A protein surface that mixes charged side chains with tyrosine rings and exposed backbone poses an awkward chemical problem. Its polar groups are already well served by water, so a binder must replace each interaction it displaces while also fitting the surface's shape. The site studied here is such a surface, on a DUF4256 domain-containing protein from Atopobium. All structures and outcomes below are predicted by a model, and none is measured in an assay.

Target sequence: MELSELLAVLQTRFERHTERHPTISWDLVSHAIAASKDAQTALYAMESTGGEPDVIEALATPEYAILFVDCYAKPTKDRTSLCYDHEVLINRKKNPPRSSVEDVIAAWGSSACLLTEAEYHLIQQVVELDTKVSCWVATPQDLRSHGGALFCEKRYGRVFTFHNGADSYYGSRGFRTMVCL

Starting binder, a 63-residue miniprotein: GIELKEAKTFEELLKWAEENPLAEAHYVEQRLDKLLNEIDVDSEKMKEDIKKIEEIIEKMRDR

Computed backbone of the complex, before any changes:
Amino acid sequence: MELSELLAVLQTRFERHTERHPTISWDLVSHAIAASKDAQTALYAMESTGGEPDVIEALATPEYAILFVDCYAKPTKDRTSLCYDHEVLINRKKNPPRSSVEDVIAAWGSSACLLTEAEYHLIQQVVELDTKVSCWVATPQDLRSHGGALFCEKRYGRVFTFHNGADSYYGSRGFRTMVCL
Amino acid sequence: GIELKEAKTFEELLKWAEENPLAEAHYVEQRLDKLLNEIDVDSEKMKEDIKKIEEIIEKMRDR
Repeated sequence: MELSELLAVLQTRFERHTERHPTISWDLVSHAIAASKDAQTALYAMESTGGEPDVIEALATPEYAILFVDCYAKPTKDRTSLCYDHEVLINRKKNPPRSSVEDVIAAWGSSACLLTEAEYHLIQQVVELDTKVSCWVATPQDLRSHGGALFCEKRYGRVFTFHNGADSYYGSRGFRTMVCL
Repeated sequence: GIELKEAKTFEELLKWAEENPLAEAHYVEQRLDKLLNEIDVDSEKMKEDIKKIEEIIEKMRDR
């Protein structure tokens, strides 16, 4: 995929969902993408794996005004049936998954990273996510050190955070990443 | 019937899931993963039972 093709896809999605970024112009976004090779690498990987990335203005910080997040409605097979991280992948003895979320994201070779629990809940105020599936989120080390990891979903109109063993994996559990420009 | 934690085989888990259609999907998913960590999947019956469990999980999540 050429950069111009990637930008056209992203622009079409951006303009279709103005509620996600009500004060940000596409000119500002396209300039930021063109200026960052890391962002181009991340967005190519996010798009090619079915992430449907878009800008979520509500996530802006003093350091970054343009934050792209995976906004897919339904995860592709590239995004599901993965355990949480490399450690549990290599230590799982029976019926291991093909890979881990950590390993898949690392292979993208970019700064893209998992949404935190707080970021996930904030995004859900703007974009309805995961009403029929669930989503691994970045897990605090103290919880992870006991063997678990966090996932989120939306059921009954409410966003929930749950936990599971980090080595678990399901066709109904994906992941979402963010890249800061 | 049995309790979810008493399901020790894929067949028992499948039966539990069929008998408890209003259960939350993540409990069945957690039990399925526990069994997958304990049992070698080396027969076509086991593969068939797992597939049926996954289909029920999908129905639970569509609810």

Each candidate is made from the parent, the best design so far, and compared with it. Residues numbered up to 63 are the binder's, and every higher number belongs to the target.

## Candidate 1

Suppose D33Y is introduced into the binder. What happens to its predicted binding?

It weakens. Asp33, on the second helix, forms a salt bridge with target Arg92 and rests against Ser168 and Tyr170, though it also lies near the like charge of Asp167. With tyrosine, the model cannot place the binder reliably. Losing the salt bridge and adding bulk probably outweigh any relief from repulsion. The parent stays.

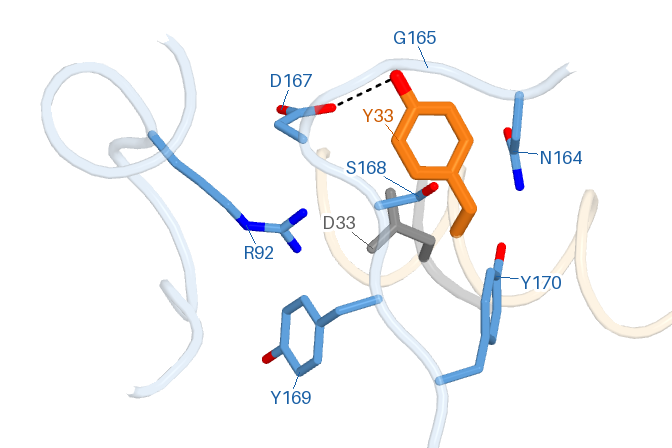
D33Y near Arg92, Asp167 and Tyr170, with the old side chain in gray, the new one in orange and target residues in blue. Only one of the repeated predictions is pictured each time, with dashes for its possible hydrogen bonds; the text counts only contacts that most of the models share.

## Candidate 2

Do R61K and R63Q together favour or disfavour binding?

They are predicted to disfavour it. Arg61, on the third helix, pairs with target Glu153, lies against Lys132 and hydrogen-bonds through its backbone to Arg155. Terminal Arg63 sits near Arg155's like charge. Removing that repulsion sounds useful, but no dependable complex emerges, and neither edit can be singled out. Both are dropped.

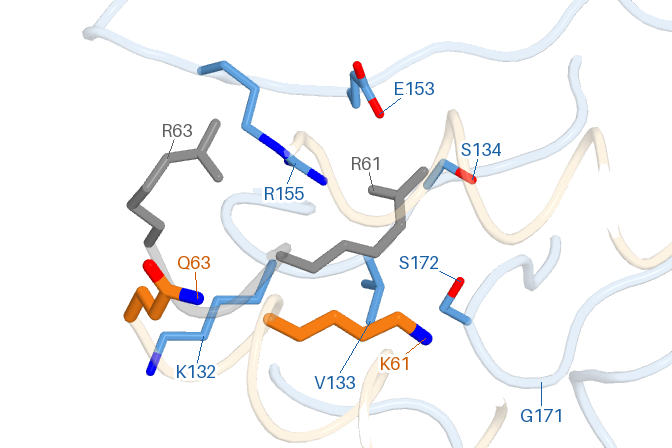
R61K and R63Q near target Lys132, Glu153 and Arg155.

## Candidate 3

Does combining E29D with Q30F help or harm binding?

It helps greatly, in the prediction. On the second helix, Glu29 contacts target Tyr170 and hydrogen-bonds to Ser172. The shorter Asp29 still does both, and adds hydrogen bonds to the backbone of Gly171 and Ser172. Phe30 gives up glutamine's bond to the His163 backbone and only grazes Tyr170.

The binder also shifts. Leu36 now meets target Tyr169, Val41 meets Asn95 and Ile57 meets Gly171, while contacts with Tyr156, Phe162 and Asp167 lapse. A carboxylate held close against the loop backbone is a plausible cause of the gain, but the edits arrive together and share the credit. This becomes the parent.

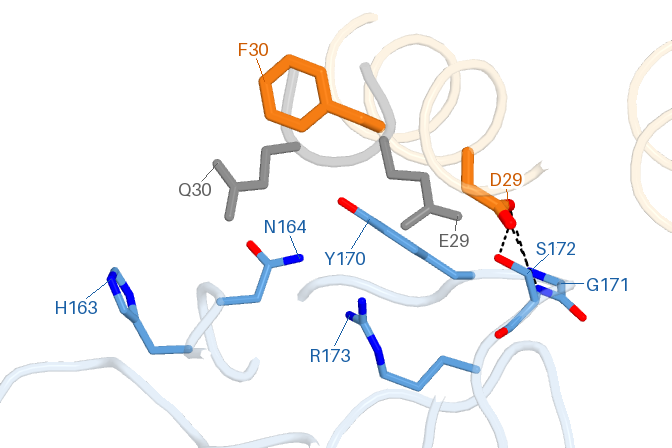
E29D and Q30F beside target Tyr170, Gly171 and Ser172.

## Candidate 4

Is the H26N and L36E variant worse at binding than the parent?

Yes, it is predicted to be much worse. His26 only brushes target Arg155, Tyr170 and Ser172, whereas Leu36 packs against Asn95 and Tyr169. The variant's position on the target is uncertain. Putting a charge in leucine's place is the likelier culprit, though this pair cannot establish that. The parent stands.

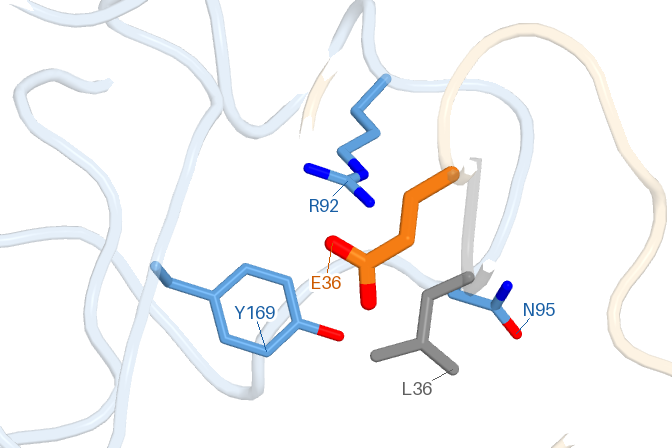
L36E near target Arg92, Asn95 and Tyr169.

## Candidate 5

What happens if the binder receives both D29N and D33S?

Predicted binding falls sharply, and the model settles on no trustworthy arrangement. Two carboxylates leave the second helix at once: the one bonded to target Gly171 and Ser172, and the one paired with Arg92. Neutral polar groups may be poor substitutes, but the two losses cannot be separated. Neither edit is kept.

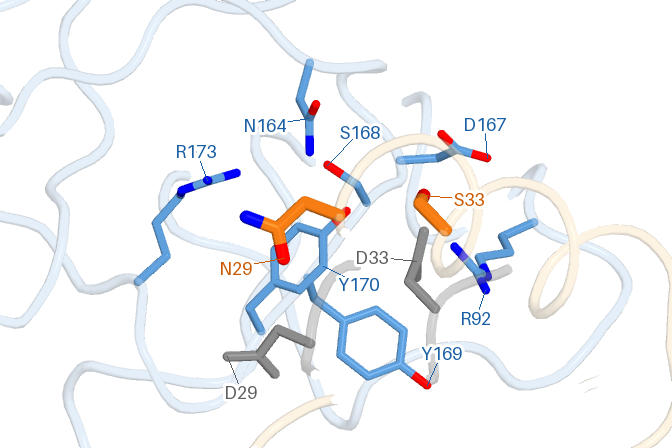
D33S and D29N near target Arg92, Ser168 and Tyr170.

## Candidate 6

Does D40Q favour or disfavour binding?

It strongly disfavours predicted binding. Asp40, in the loop after the second helix, forms a salt bridge with target Lys94. Neutral glutamine makes only glancing contact with Lys94 and Asn95. Since nothing else is edited, the result suggests that this charge pair matters considerably. Asp40 stays.

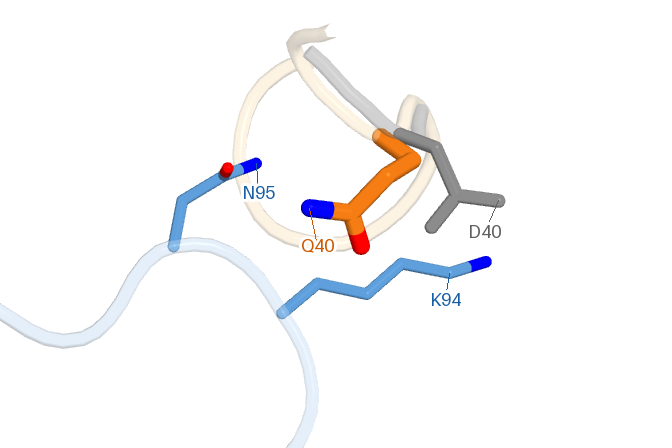
D40Q beside target Lys94 and Asn95.

## Candidate 7

Does D33W help or harm?

It harms modelled binding severely. In the parent, Asp33 still pairs with target Arg92 and nestles against Ser168, while the tryptophan variant has no reliable placement. An aromatic ring can stack on arginine in principle, yet tyrosine and tryptophan both fare poorly here. The position seems to suit a small anion, and aspartate remains.

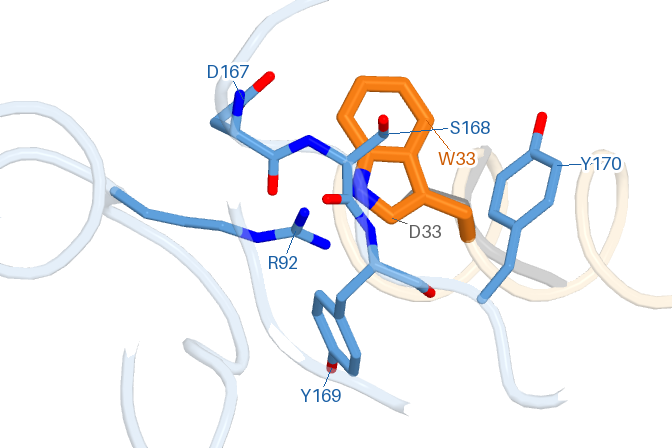
D33W near target Arg92 and Ser168, with the variant laid onto the parent's pose.

## Candidate 8

Does the variant with I39V and R63K bind less well than the parent?

No, the predictions are comparable. Loop residue Ile39 hydrogen-bonds to target Asn95 through its backbone, and Arg63 now does the same with Lys132. Valine and lysine preserve both bonds, as expected of contacts that do not use the side chain. With nothing gained, the parent stays.

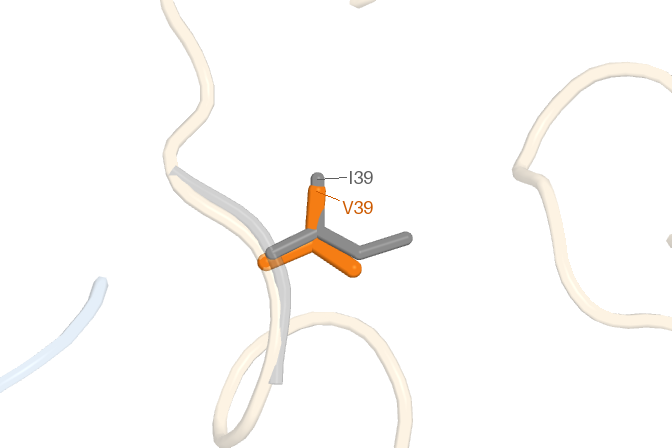
I39V, with no target residue close enough to be drawn.

## Candidate 9

Suppose D29N is paired with E58Q. How does binding respond?

It is predicted to weaken greatly. Asn29 still lies against target Tyr170 but loses the hydrogen bonds to Gly171 and Ser172. On the third helix, Glu58 only skims Lys77, and Gln58 skims Lys132 and Ser172 instead. The binder moves, gaining contacts with Tyr156 and Asn164 but losing the packing of Leu36 on Tyr169 and Ile57 on Gly171.

Asparagine matches aspartate in size but trades a charged acceptor for a neutral donor, which may explain the lost bonds. E58Q could also contribute. Both edits are discarded.

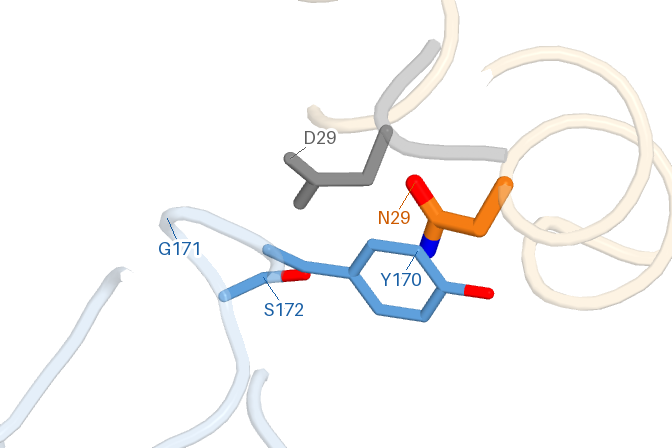
D29N beside target Tyr170, Gly171 and Ser172.

## Candidate 10

Do H26K and I57H favour or disfavour binding?

They heavily disfavour it in the model, which finds no convincing complex. Lysine puts a positive charge at a position near target Arg155. Histidine replaces the third-helix isoleucine that packs on Gly171, where the lack of a side chain lets a nonpolar group approach the backbone. Either edit could be responsible, and the parent is unchanged.

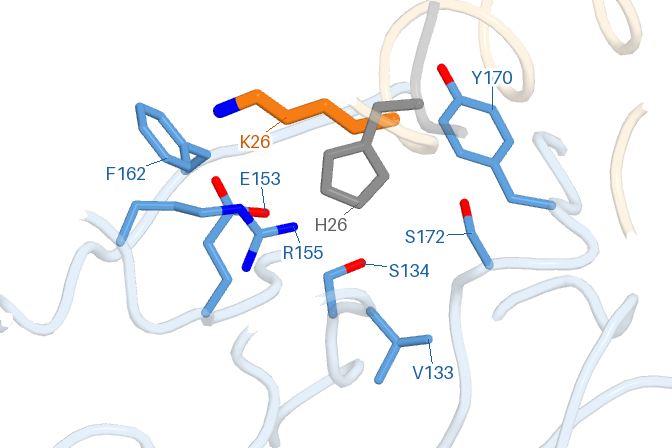
H26K near target Arg155, Tyr170 and Ser172, with the variant laid onto the parent's pose.

## Candidate 11

Do D29R and N37Y help or harm?

They do great harm to predicted binding, leaving the binder's placement in doubt. Arginine is long and positive, and its side chain cannot accept the hydrogen bonds that Asp29 takes from the target loop. Asn37, on the same helix, has only slight contact with Arg92, Lys94 and Asp167, so tyrosine's share of the damage is unclear. Neither is carried forward.

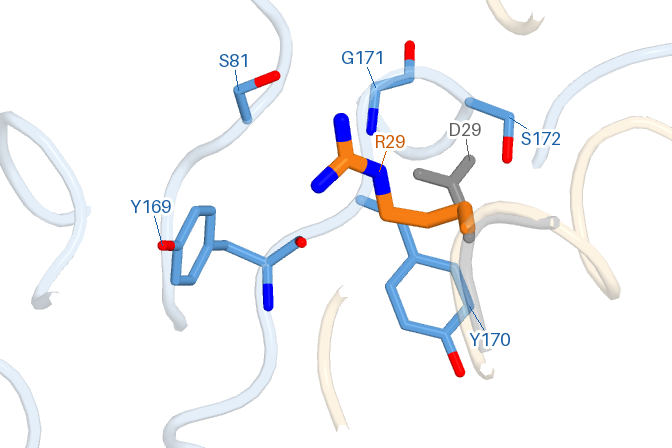
D29R near target Tyr170, Gly171 and Ser172, with the variant laid onto the parent's pose.

## Candidate 12

Is the R61Q variant a poorer binder than the parent?

No, it is predicted to be better. Arg61 now hydrogen-bonds to target Thr80 and the backbones of Pro75 and Gly171, and packs against Val133. Glutamine keeps only the Gly171 and Val133 contacts, while neighbouring Asp62 exchanges a backbone hydrogen bond to Lys74 for a salt bridge with it.

Removing a positive charge near the target's lysines may be worth more than the lost bonds. The lysine in candidate 2 retains that charge, although it comes with a second edit and a different parent pose. R61Q joins the parent.

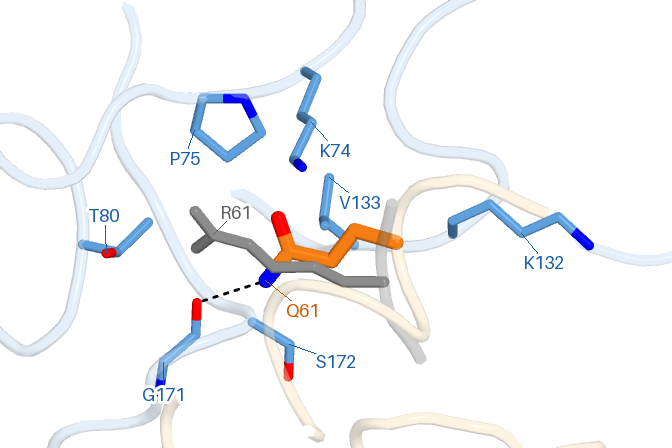
R61Q among target Lys74, Pro75, Val133 and Gly171.

## Candidate 13

What would D29W and F30L together do to binding?

They would probably weaken it a great deal, and no credible complex is predicted. Tryptophan puts a large ring where Asp29 bonds closely to target Gly171 and Ser172. Leucine replaces a phenylalanine that scarcely reaches Tyr170. The first edit looks more disruptive, though it is not isolated. The parent is retained.

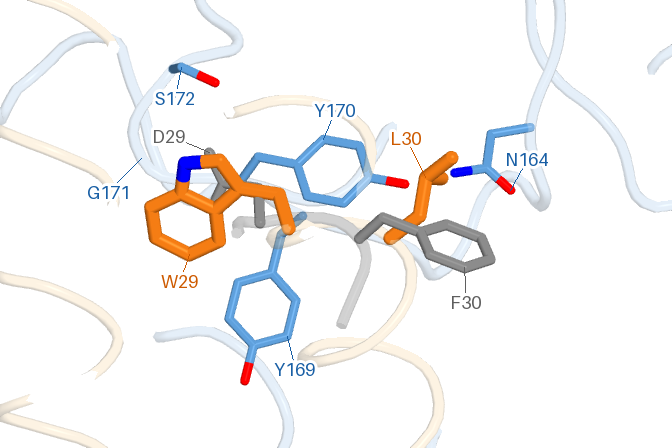
D29W and F30L near target Tyr170, Gly171 and Ser172.

## Candidate 14

Does R63W favour or disfavour binding?

It does neither, by prediction. The terminal residue trades its backbone hydrogen bond to target Lys132 for packing against the same lysine. The exchange appears even, perhaps because a chain end can readily adjust. Arg63 stays.

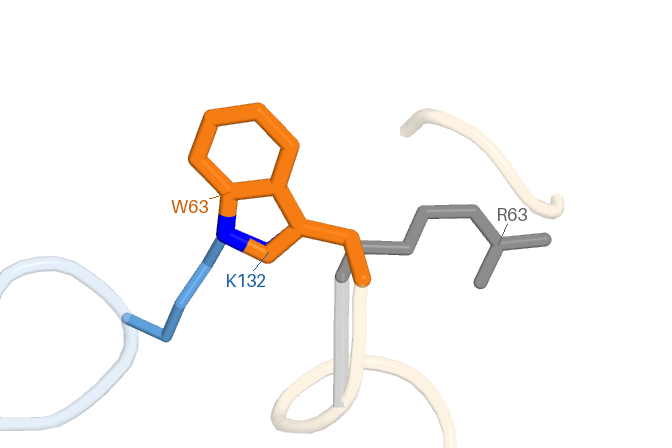
R63W beside target Lys132.

## Candidate 15

Does L36E alone help or harm?

It harms predicted binding greatly. Glutamate keeps leucine's backbone hydrogen bond and packing with target Asn95, but replaces the packing on Tyr169 with a hydrogen bond. That bond probably cannot repay the loss of nonpolar contact and the cost of drawing a carboxylate out of water. This edit could therefore account for candidate 4 as well. Leu36 stays.

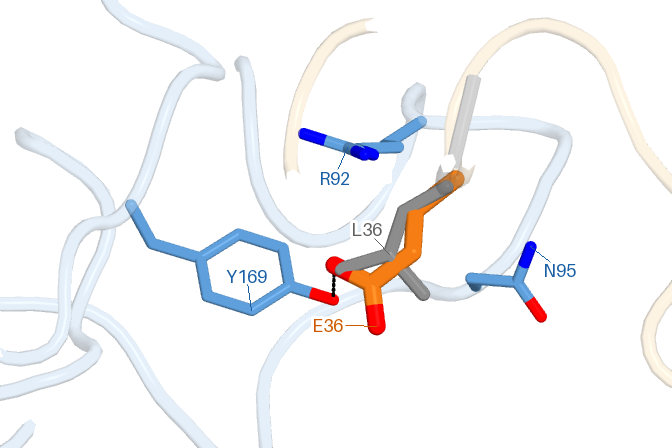
L36E near target Asn95 and Tyr169.

## Candidate 16

Is the D29E and L36F variant worse at binding than the parent?

Yes, far worse in the model. Glu29 reaches a salt bridge with target Arg173 and contacts Tyr170, but abandons the bonds to Gly171 and Ser172. Phe36 holds Asn95 and loses Tyr169. The binder shifts, separating Ile57 from Gly171 and breaking the salt bridges from Glu24 to Arg155 and Glu58 to Lys77. Charge and hydrophobicity are conserved, so length and shape seem to matter, at one position or both. The parent stands.

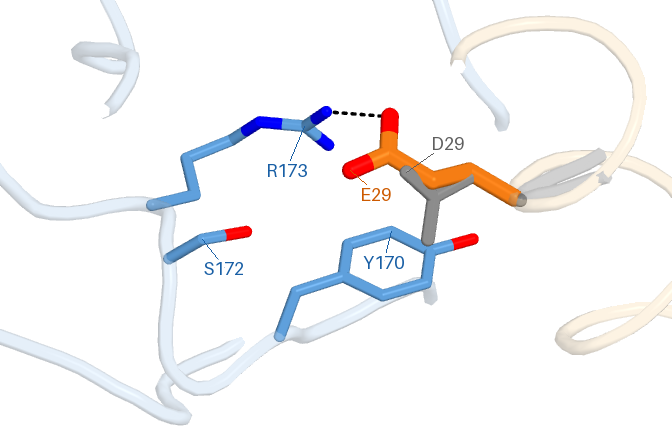
D29E near target Tyr170, Ser172 and Arg173, with the parent laid onto the new pose.

## Candidate 17

Suppose H26G and E58D are introduced together. What happens to binding?

It is predicted to improve. Glycine loses histidine's faint contact with target Arg155 while staying near Tyr170 and Ser172, and binder Glu24 now packs against Arg155. Asp58 keeps the salt bridges that Glu58 makes in this parent with Lys74 and Lys77. Removing histidine may make room, or the shorter acid may have less flexibility to lose, but these small contact changes do not settle the cause. Both edits are kept.

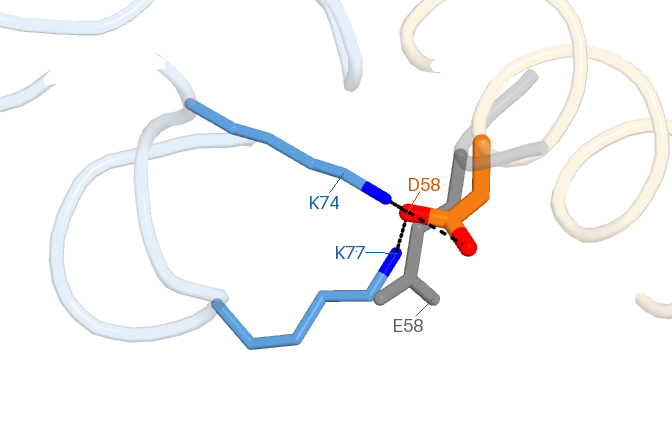
E58D beside target Lys74 and Lys77.

## What the target asks of a binder

The best design overall carries H26G, E29D, Q30F, E58D and R61Q. Its predicted binding is far better than that of the starting binder, and its interface is modelled with confidence.

Final sequence: GIELKEAKTFEELLKWAEENPLAEAGYVDFRLDKLLNEIDVDSEKMKEDIKKIEEIIDKMQDR

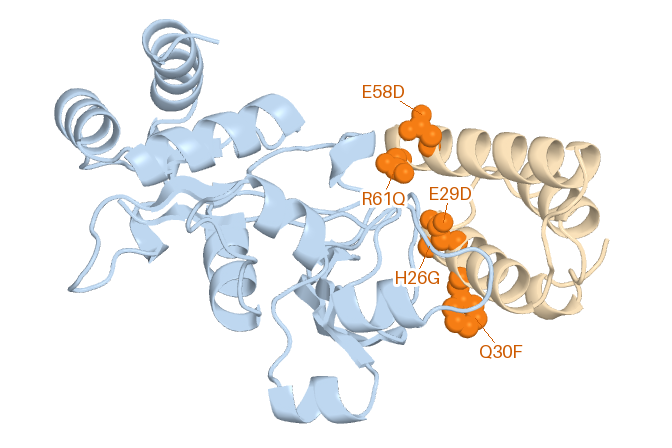
The final complex, with the target in pale blue, the binder in pale orange and side chains that differ from the start as orange spheres.

The predictions favour acidic side chains facing the target's positive ones. Single edits give the clearest support for Asp33 against Arg92 and Asp40 against Lys94. Glu24 pairs with Arg155, Asp58 with Lys74 and Lys77, and Asp62 with Lys74. At position 29 they favour a short carboxylate that bonds to Gly171 and Ser172, although every edit there comes with a second one.

Nonpolar contacts complete the fit: Leu36 against Asn95 and Tyr169, Phe30 against Tyr170, Val41 against Asn95, and Ile57 against Gly171 and Ser172. Position 61 does better with neutral glutamine than with arginine, and position 26 can do without a side chain. Position 39 tolerates valine, and position 63 tolerates lysine or tryptophan.

The predictions argue against aromatic bulk at 33, a neutral amide at 40 and an acid at 36. Less directly, they also argue against lengthening, neutralising or reversing the charge of Asp29.